Mutating a minibinder against a lasso peptide biosynthesis B2 protein

Target, the lasso peptide biosynthesis B2 protein from Gammaproteobacteria (possibly one domain of it): MILVLVQKIRSAYNLPFREKFWFLFLYPYSGLIRAMILLIPFRKIAMYLGKYHHNYQLSCLASDKQLGIARRIGHVIKLVARYTPWDSKCFVQVIMARTLLGWYQIPYVIHFGARLTRQKKKPMTAHTWIKVGPWIITGRQGHQSYGVVGSYLAHSISTDVSVSQQI

Starting binder, 80 residues: MKVSVLVDESDKDGSLNLIFFYDNGKSPGERKAKAKNIDEALDAFVEMLRANGVNDPEKIEKLLKKLKKRLEAYFSKSPQ

Backbone model:
């Protein structure tokens, strides 16, 4: 008990300054997200997630620097979820990740998955996870057992090029 | 025109399955390509660009350099 608490405190204390700031921001923000999920219709929250796309297992393409930042974001989110007194389910963690990835304009794909259960009262369960490049930043555990039913993406490679039409 | 490049991991067939999402001002569209390596992926990207009226060699080269770096990062960071 005491040793586990000391290890948790040591982990948060040893974070670089930027990640300490993320932790301090995300800690109360995770509580706000829980309230928003209960009070705000999903379609309004979905506008925050990105541009909708039908069900594929997609990966975005990001630079080495962006991949490094995204990995650290995932680490800090796991710490926040461990140390808060409230339950930070997969959707809460995805929204936390989307928010920080948006600060750094890092491309991501959010997947929503569903799985049938054998329970008649709860015949389907859902899961959500967020990917940057080849890595799942939050929601990795158990995601493979879910079929992707929808995806949201943002900050992919984009170019504003003129389409040349010559006759 | 806006272009997004994503990797479709739905099939585990050993090839690089690409999806190009584009909006060329008339209608949004998508184009799929299968590639064995980064060079084939870049060739498919050029074909998509030219099919949508992007033919300026300087613009194509700039986009290819950007895409190449990101594909290299993707492969170097892929899970074992």
């Amino acid at each position: 008990m005491i040793l586990v608490l000391v290890q948790k405190i040591r982990s948060a204390y040893n974070l670089p300054f930027r990640e300490k700031f993320w932790f301090l921001f995300l800690y109360p923000y995770s509580g706000l997200i829980r309230a928003m999920i209960l009070l705000i219709p999903f379609r309004k929250i979905a506008m925050y997630l990105g541009k909708y796309h039908h069900n594929y297992q997609l990966s975005c393409l990001a630079s080495d620097k962006q991949l490094g930042i995204a990995r650290r974001i995932g680490h800090v989110i796991k710490l926040v979820a461990r140390y808060t007194p409230w339950d930070s389910k997969c959707f809460v963690q995805v929204i936390m990740a989307r928010t920080l990835l948006g600060w750094y304009q890092i491309p991501y794909v959010i997947h929503f998955g569903a799985r049938l259960t054998r329970q008649k009262k709860k015949p389907m369960t859902a899961h959500t996870w967020i990917k940057v490049g080849p890595w799942i930043i939050t929601g990795r555990q158990g995601h493979q057992s879910y079929g992707v039913v929808g995806s949201y993406l943002a900050h992919s490679i984009s170019t504003d090029v003129s389409v040349s039409q010559q006759i | 025109m806006k272009v997004s490049v994503l990797v479709d991991e739905s099939d585990k067939d050993g090839s690089l399955n690409l999806i190009f999402f584009y909006d060329n001002g008339k209608s949004p569209g998508e184009r799929k390509a299968k590639a064995k390596n980064i060079d084939e992926a870049l060739d498919a990207f050029v074909e998509m660009l030219r099919a949508n009226g992007v033919n300026d060699p300087e613009k194509i080269e700039k986009l290819l350099k950007k895409l190449k770096k990101r594909l290299e990062a993707y492969f170097s960071k892929s899970p074992q």

The site takes in the target's N55–L67 stretch, the region from L153 into its C-terminal tail, and a patch around P134 and W135. The binder's first strand makes backbone hydrogen bonds along the first two, while its second helix and tail lie over target L61, P134 and W135. Every structure and outcome here is a computed prediction, with no assay behind it. Mutations are always in the binder, and each step is compared with the current lead, the best design so far.

Step 1. L6M ranks better. In the binder's first strand, leucine rests against target L58 and L153. Methionine keeps both and also reaches target S59 and C60, so a longer, flexible nonpolar chain probably fills this spot more fully. M6 is carried forward.

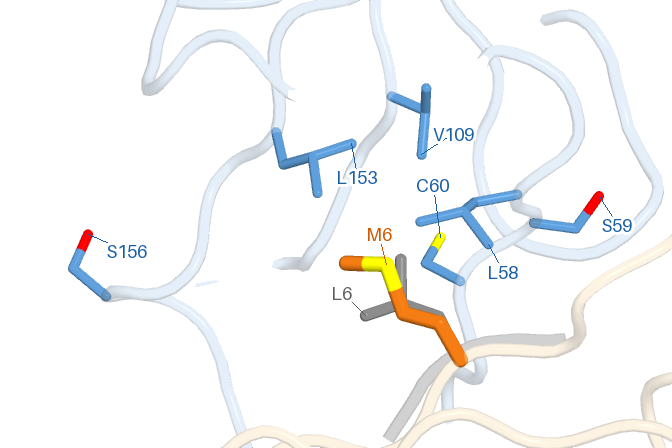
L6M among target L58, S59, C60 and L153, with the old side chain gray, the new one orange and target residues blue. In every panel, a dashed line is a polar contact in that particular model; the text goes by what most predictions agree on, which may be fewer bonds.

Step 2. V7I ranks about level with the current lead. Either residue hydrogen-bonds through its backbone to target S59 and leans on target L61. Both are β-branched and suit a strand, and the extra carbon finds no new partner. V7 stays.

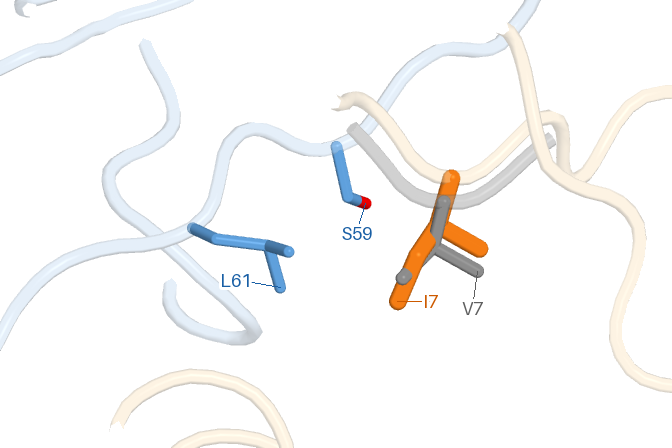
V7I beside target S59 and L61.

Step 3. M6A with S10I is expected to hurt badly. Alanine only grazes target S59, giving up methionine's hold on L58, C60 and L153. In the following binder loop, isoleucine loses serine's hydrogen bond to target N55 and its contact with Q57. Either loss could matter, and neither mutation is kept.

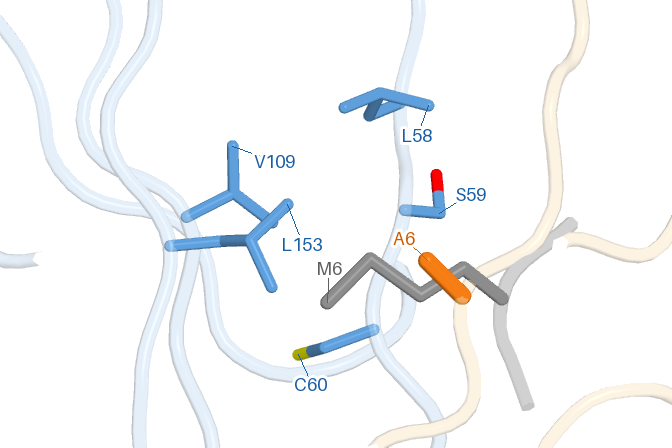
M6A near target L58, S59, C60 and L153.

Step 4. G53A ranks worse. This binder loop position only brushes the target's tail near V163, before and after. Binder M6 and I19 lose touch with target L58, perhaps because the loop needs glycine's flexibility, but the local contacts do not explain the result. G53 stays.

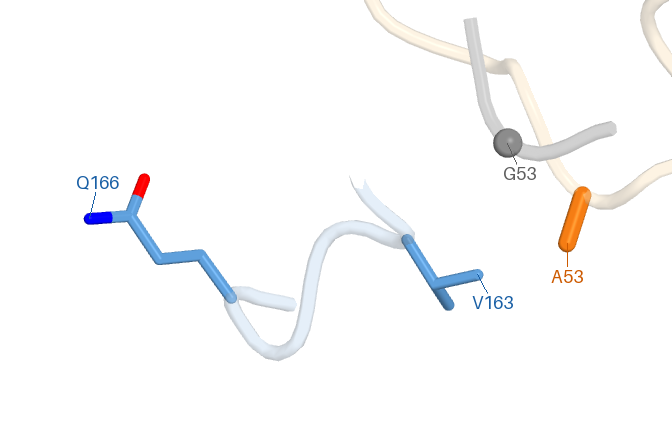
G53A near target V163 and Q166.

Step 5. R70S with P79I ranks far worse, and the binder can no longer be placed reliably on the target. R70, in the second helix, had hydrogen-bonded to the backbone of target L61 and covered L61 and A62, a reach serine lacks. Binder P79 had only skimmed target P134. The arginine seems the larger loss, though the pair is not separated, and both are dropped.

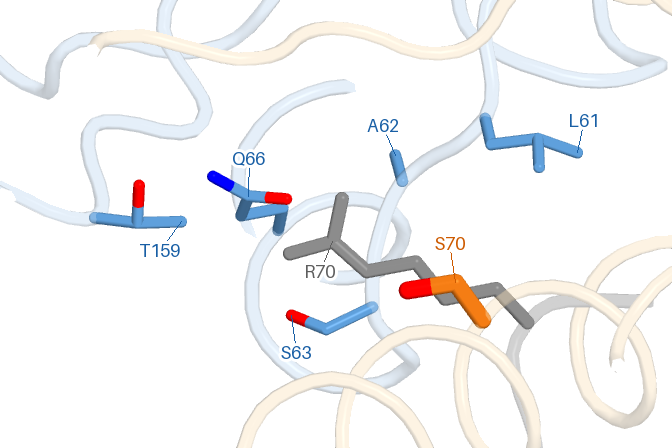
R70S near target L61, A62 and S63.

Step 6. On its own, D8H is expected to hurt greatly. Aspartate, in the first strand, hydrogen-bonds to target N55 and sits against L58. With histidine, no dependable binding arrangement emerges. The bulkier, mostly neutral ring may be unable to replace a short carboxylate here. D8 stays.

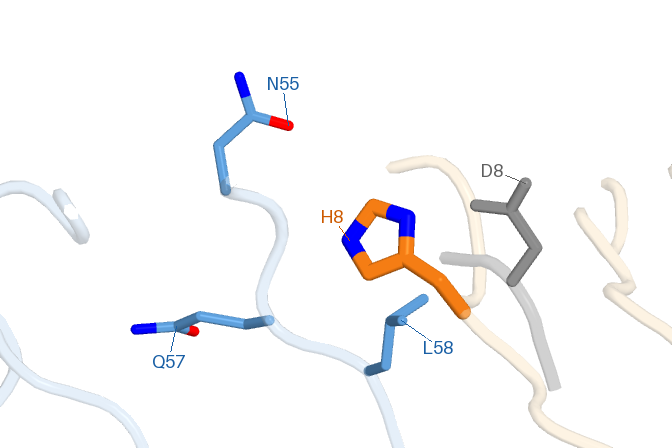
D8H beside target N55, Q57 and L58.

Step 7. Together, V5P, K62A and K66E are expected to help. Proline keeps valine's contact with target L61 and adds I157. In the second helix, binder position 62 stays clear of the target, and E66 just reaches target I157. The binder repositions, with its M1 and V3 now pairing with the backbone of target T159 and I157, respectively. This new strand alignment may be the benefit, but no single mutation can be credited. All three enter the current lead.

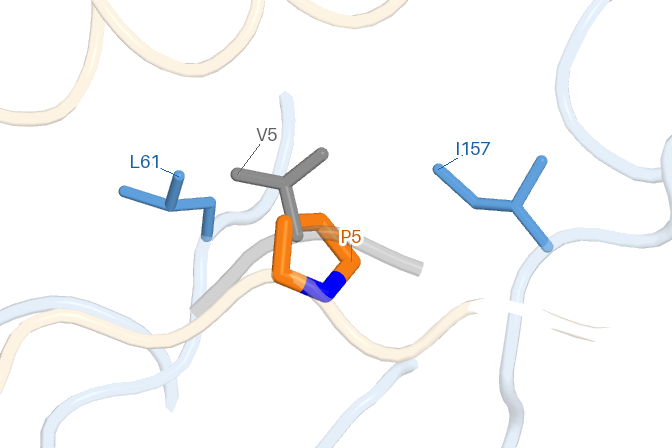
V5P against target L61 and I157.

Step 8. E66K with K69L leaves the ranking essentially unchanged. The restored lysine lies more fully against target I157, while leucine loses a faint contact with target S63. Unless the effects cancel, these helix positions are tolerant, and the charge at 66 is unlikely to account for step 7. Neither is adopted.

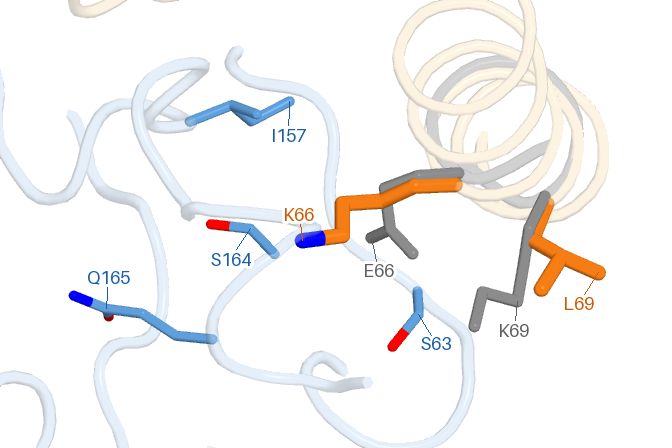
E66K and K69L near target S63 and I157.

Step 9. The combination of S10E, K59P and A73G ranks much worse. Binder E10 loses a marginal contact with target Q57, and P59 meets target V161. G73 gives up alanine's fit against target S63 and D64. Proline and glycine both tend to destabilize helices, so the second helix may suffer beyond that lost contact. The current lead stands.

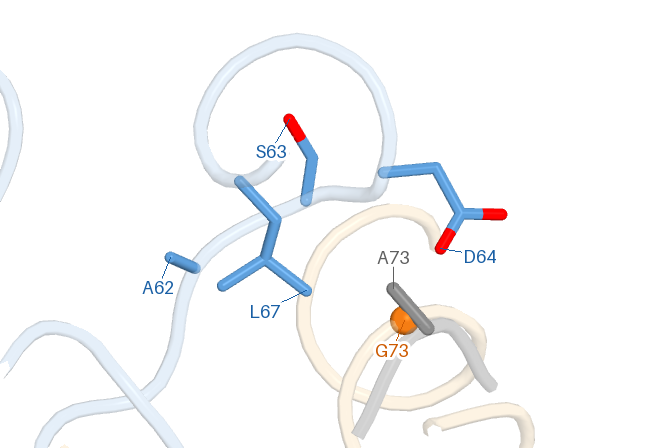
A73G beside target S63 and D64.

Step 10. A large setback is expected from S4P, F21L and E66Q. In the binder's second strand, phenylalanine spans target H53, L58 and L153, whereas leucine only grazes H53 and L153. Binder P4 meets target P107 and T159, and Q66 meets target D160. The binder moves, and its M1 and V3 lose their backbone pairing. Consecutive prolines may distort the first strand, and the smaller residue at 21 may add to the cost. None is kept.

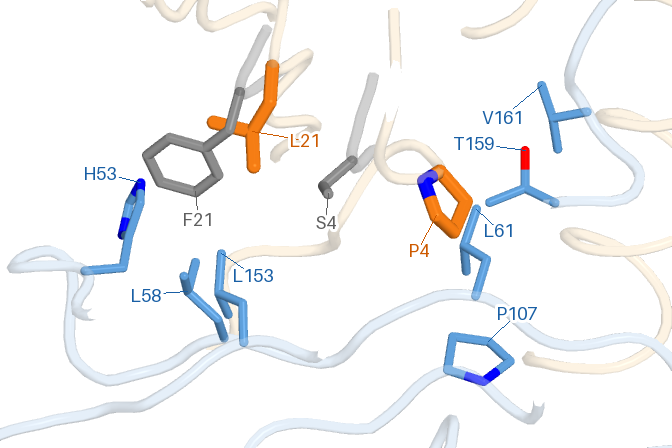
F21L and S4P with target H53, L58, P107, L153 and T159.

Step 11. S4Q with V7I ranks better. Serine hardly reaches target S156, but the longer glutamine lies against it and hydrogen-bonds to the backbone of target A154. I7 repeats valine's contacts with target S59 and L61. Binder M6 regains target L58, and binder D8 its bond to N55, both lost in step 7. Since V7I alone was neutral in an earlier lead, Q4 is the likelier source of the gain. Both are carried forward.

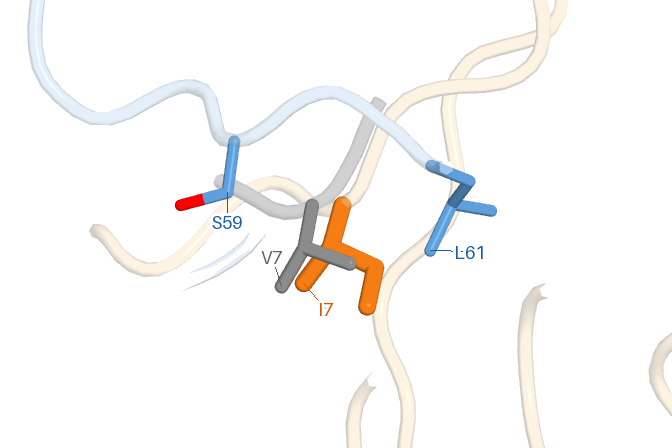
V7I next to target S59 and L61.

Step 12. D8E, L49V and Y74F are together expected to hurt. Glutamate, one carbon longer, loses the hydrogen bond to target N55, so charge alone seems insufficient at position 8. F74 keeps the ring's contacts with target S59, L61, G133 and P134, but lacks the hydroxyl that bonded to S59. V49, in the first helix, loses only a faint touch on target T159. The lost hydrogen bonds are plausible causes, and all three mutations are dropped.

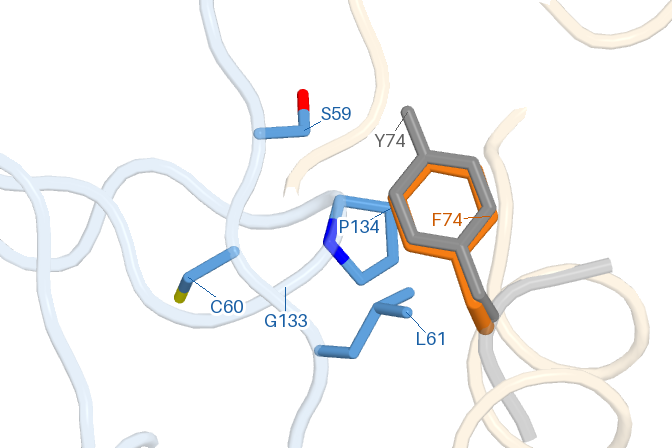
Y74F among target S59, L61, G133 and P134.

Step 13. P5A with R70E ranks far worse. Alanine has the backbone NH that proline lacks and gains a hydrogen bond with target L61. E70 still touches target L61 and A62, but loses S63, I157 and arginine's bond to the L61 backbone, probably because a carboxylate cannot donate one. The binder slides, detaching its M1 from target T159 and D160. The current lead is unchanged.

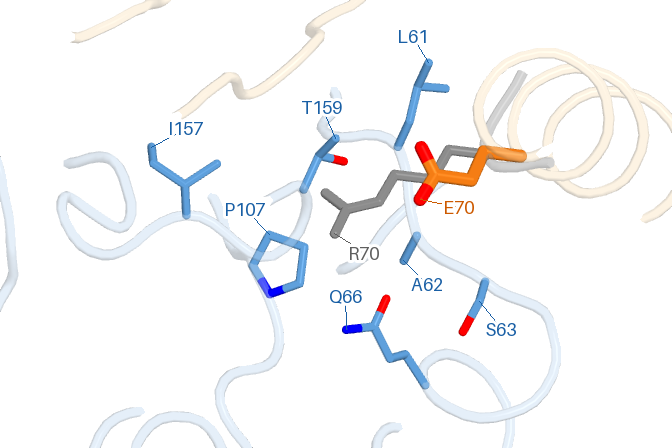
R70E near target L61, A62, S63 and I157.

Step 14. K2R with R70Y is expected to hurt severely. Binder position 2 stays at the fringe, near target S156 and S158. Tyrosine covers target L61, A62, S63 and V161 but makes no hydrogen bond to L61, suggesting that bulk cannot replace arginine's donor group. The binder again shifts and loses its M1 bonds. Both mutations are discarded.

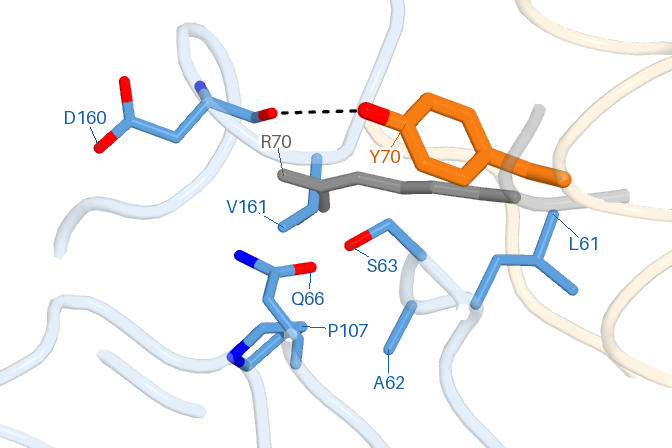
R70Y near target L61, A62, S63 and V161.

Step 15. With V3N and P79V, the design ranks much worse. Binder V3 pairs with the backbone of target I157, but asparagine, a poorer strand former, makes no lasting contact. V79 loses proline's slight contact with target P134. The binder is displaced and its M1 no longer pairs with target T159, which points toward a disturbed first strand without isolating V3N. Neither is retained.

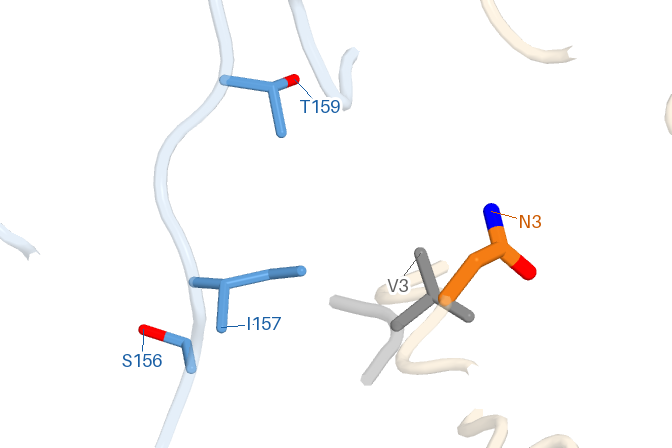
V3N near target S156, I157 and T159.

Step 16. E9D, R70V and Q80F rank far below the current lead. Binder D9 keeps its hydrogen bonds to target Q57 and S59 and adds a salt bridge to K131. V70 retains contact with target L61 and A62 but has no side-chain donor. At the binder's C-terminus, glutamine had lain against target W135 and hydrogen-bonded to I136 and R140, and phenylalanine loses all of this. The binder resettles without its V3 and Q4 hydrogen bonds. These losses seem to outweigh the salt bridge, and nothing is kept.

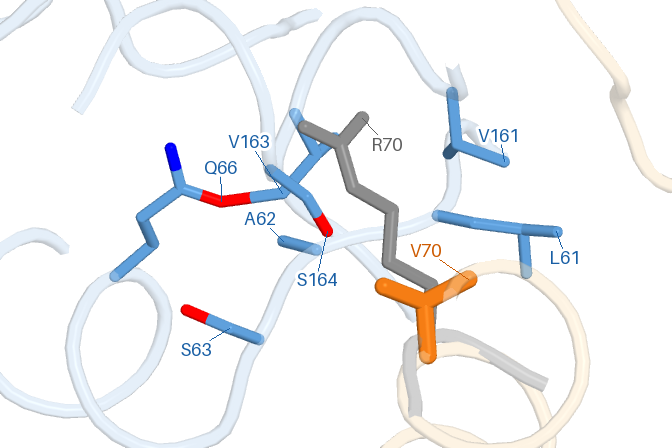
R70V near target L61, A62 and S63.

The best design overall comes from step 11 and carries S4Q, V5P, L6M, V7I, K62A and K66E. It ranks far better than the start, with a confidently predicted interface.

Final binder: MKVQPMIDESDKDGSLNLIFFYDNGKSPGERKAKAKNIDEALDAFVEMLRANGVNDPEKIEALLKELKKRLEAYFSKSPQ

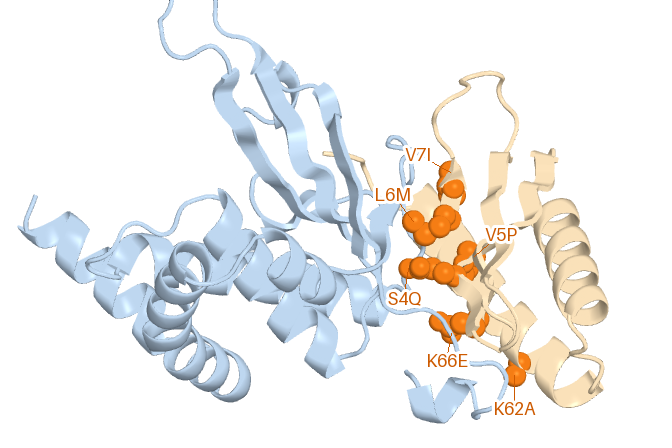
The final complex, with the target pale blue, the binder pale orange and side chains that differ from the start as orange spheres.

The predictions favor a first strand that pairs with the target backbone at T159, I157, S59 and Q57, through binder positions 1, 3, 7 and 9. Along it, they prefer glutamine at 4 to reach target A154, methionine at 6 for the patch between L58 and L153, and a short aspartate at 8 for N55. Proline fits at 5, and valine or isoleucine at 7.

Elsewhere, the favored designs keep binder F21 over target H53, L58 and L153, and surround target L61 with binder R70, L71 and Y74. Binder A73 sits against target S63, K77 pairs with target D64, and Q80 bonds to target I136 and R140. Every design lacking R70 ranks far worse, although each carries other mutations too.

The predictions argue against histidine at binder position 8 and alanine at 53. On the weaker evidence of combined mutations, they also disfavor shrinking M6 or F21, removing the hydrogen-bonding groups at 70, 74 or 80, putting asparagine at 3 or proline at 4, and adding helix breakers to the second helix.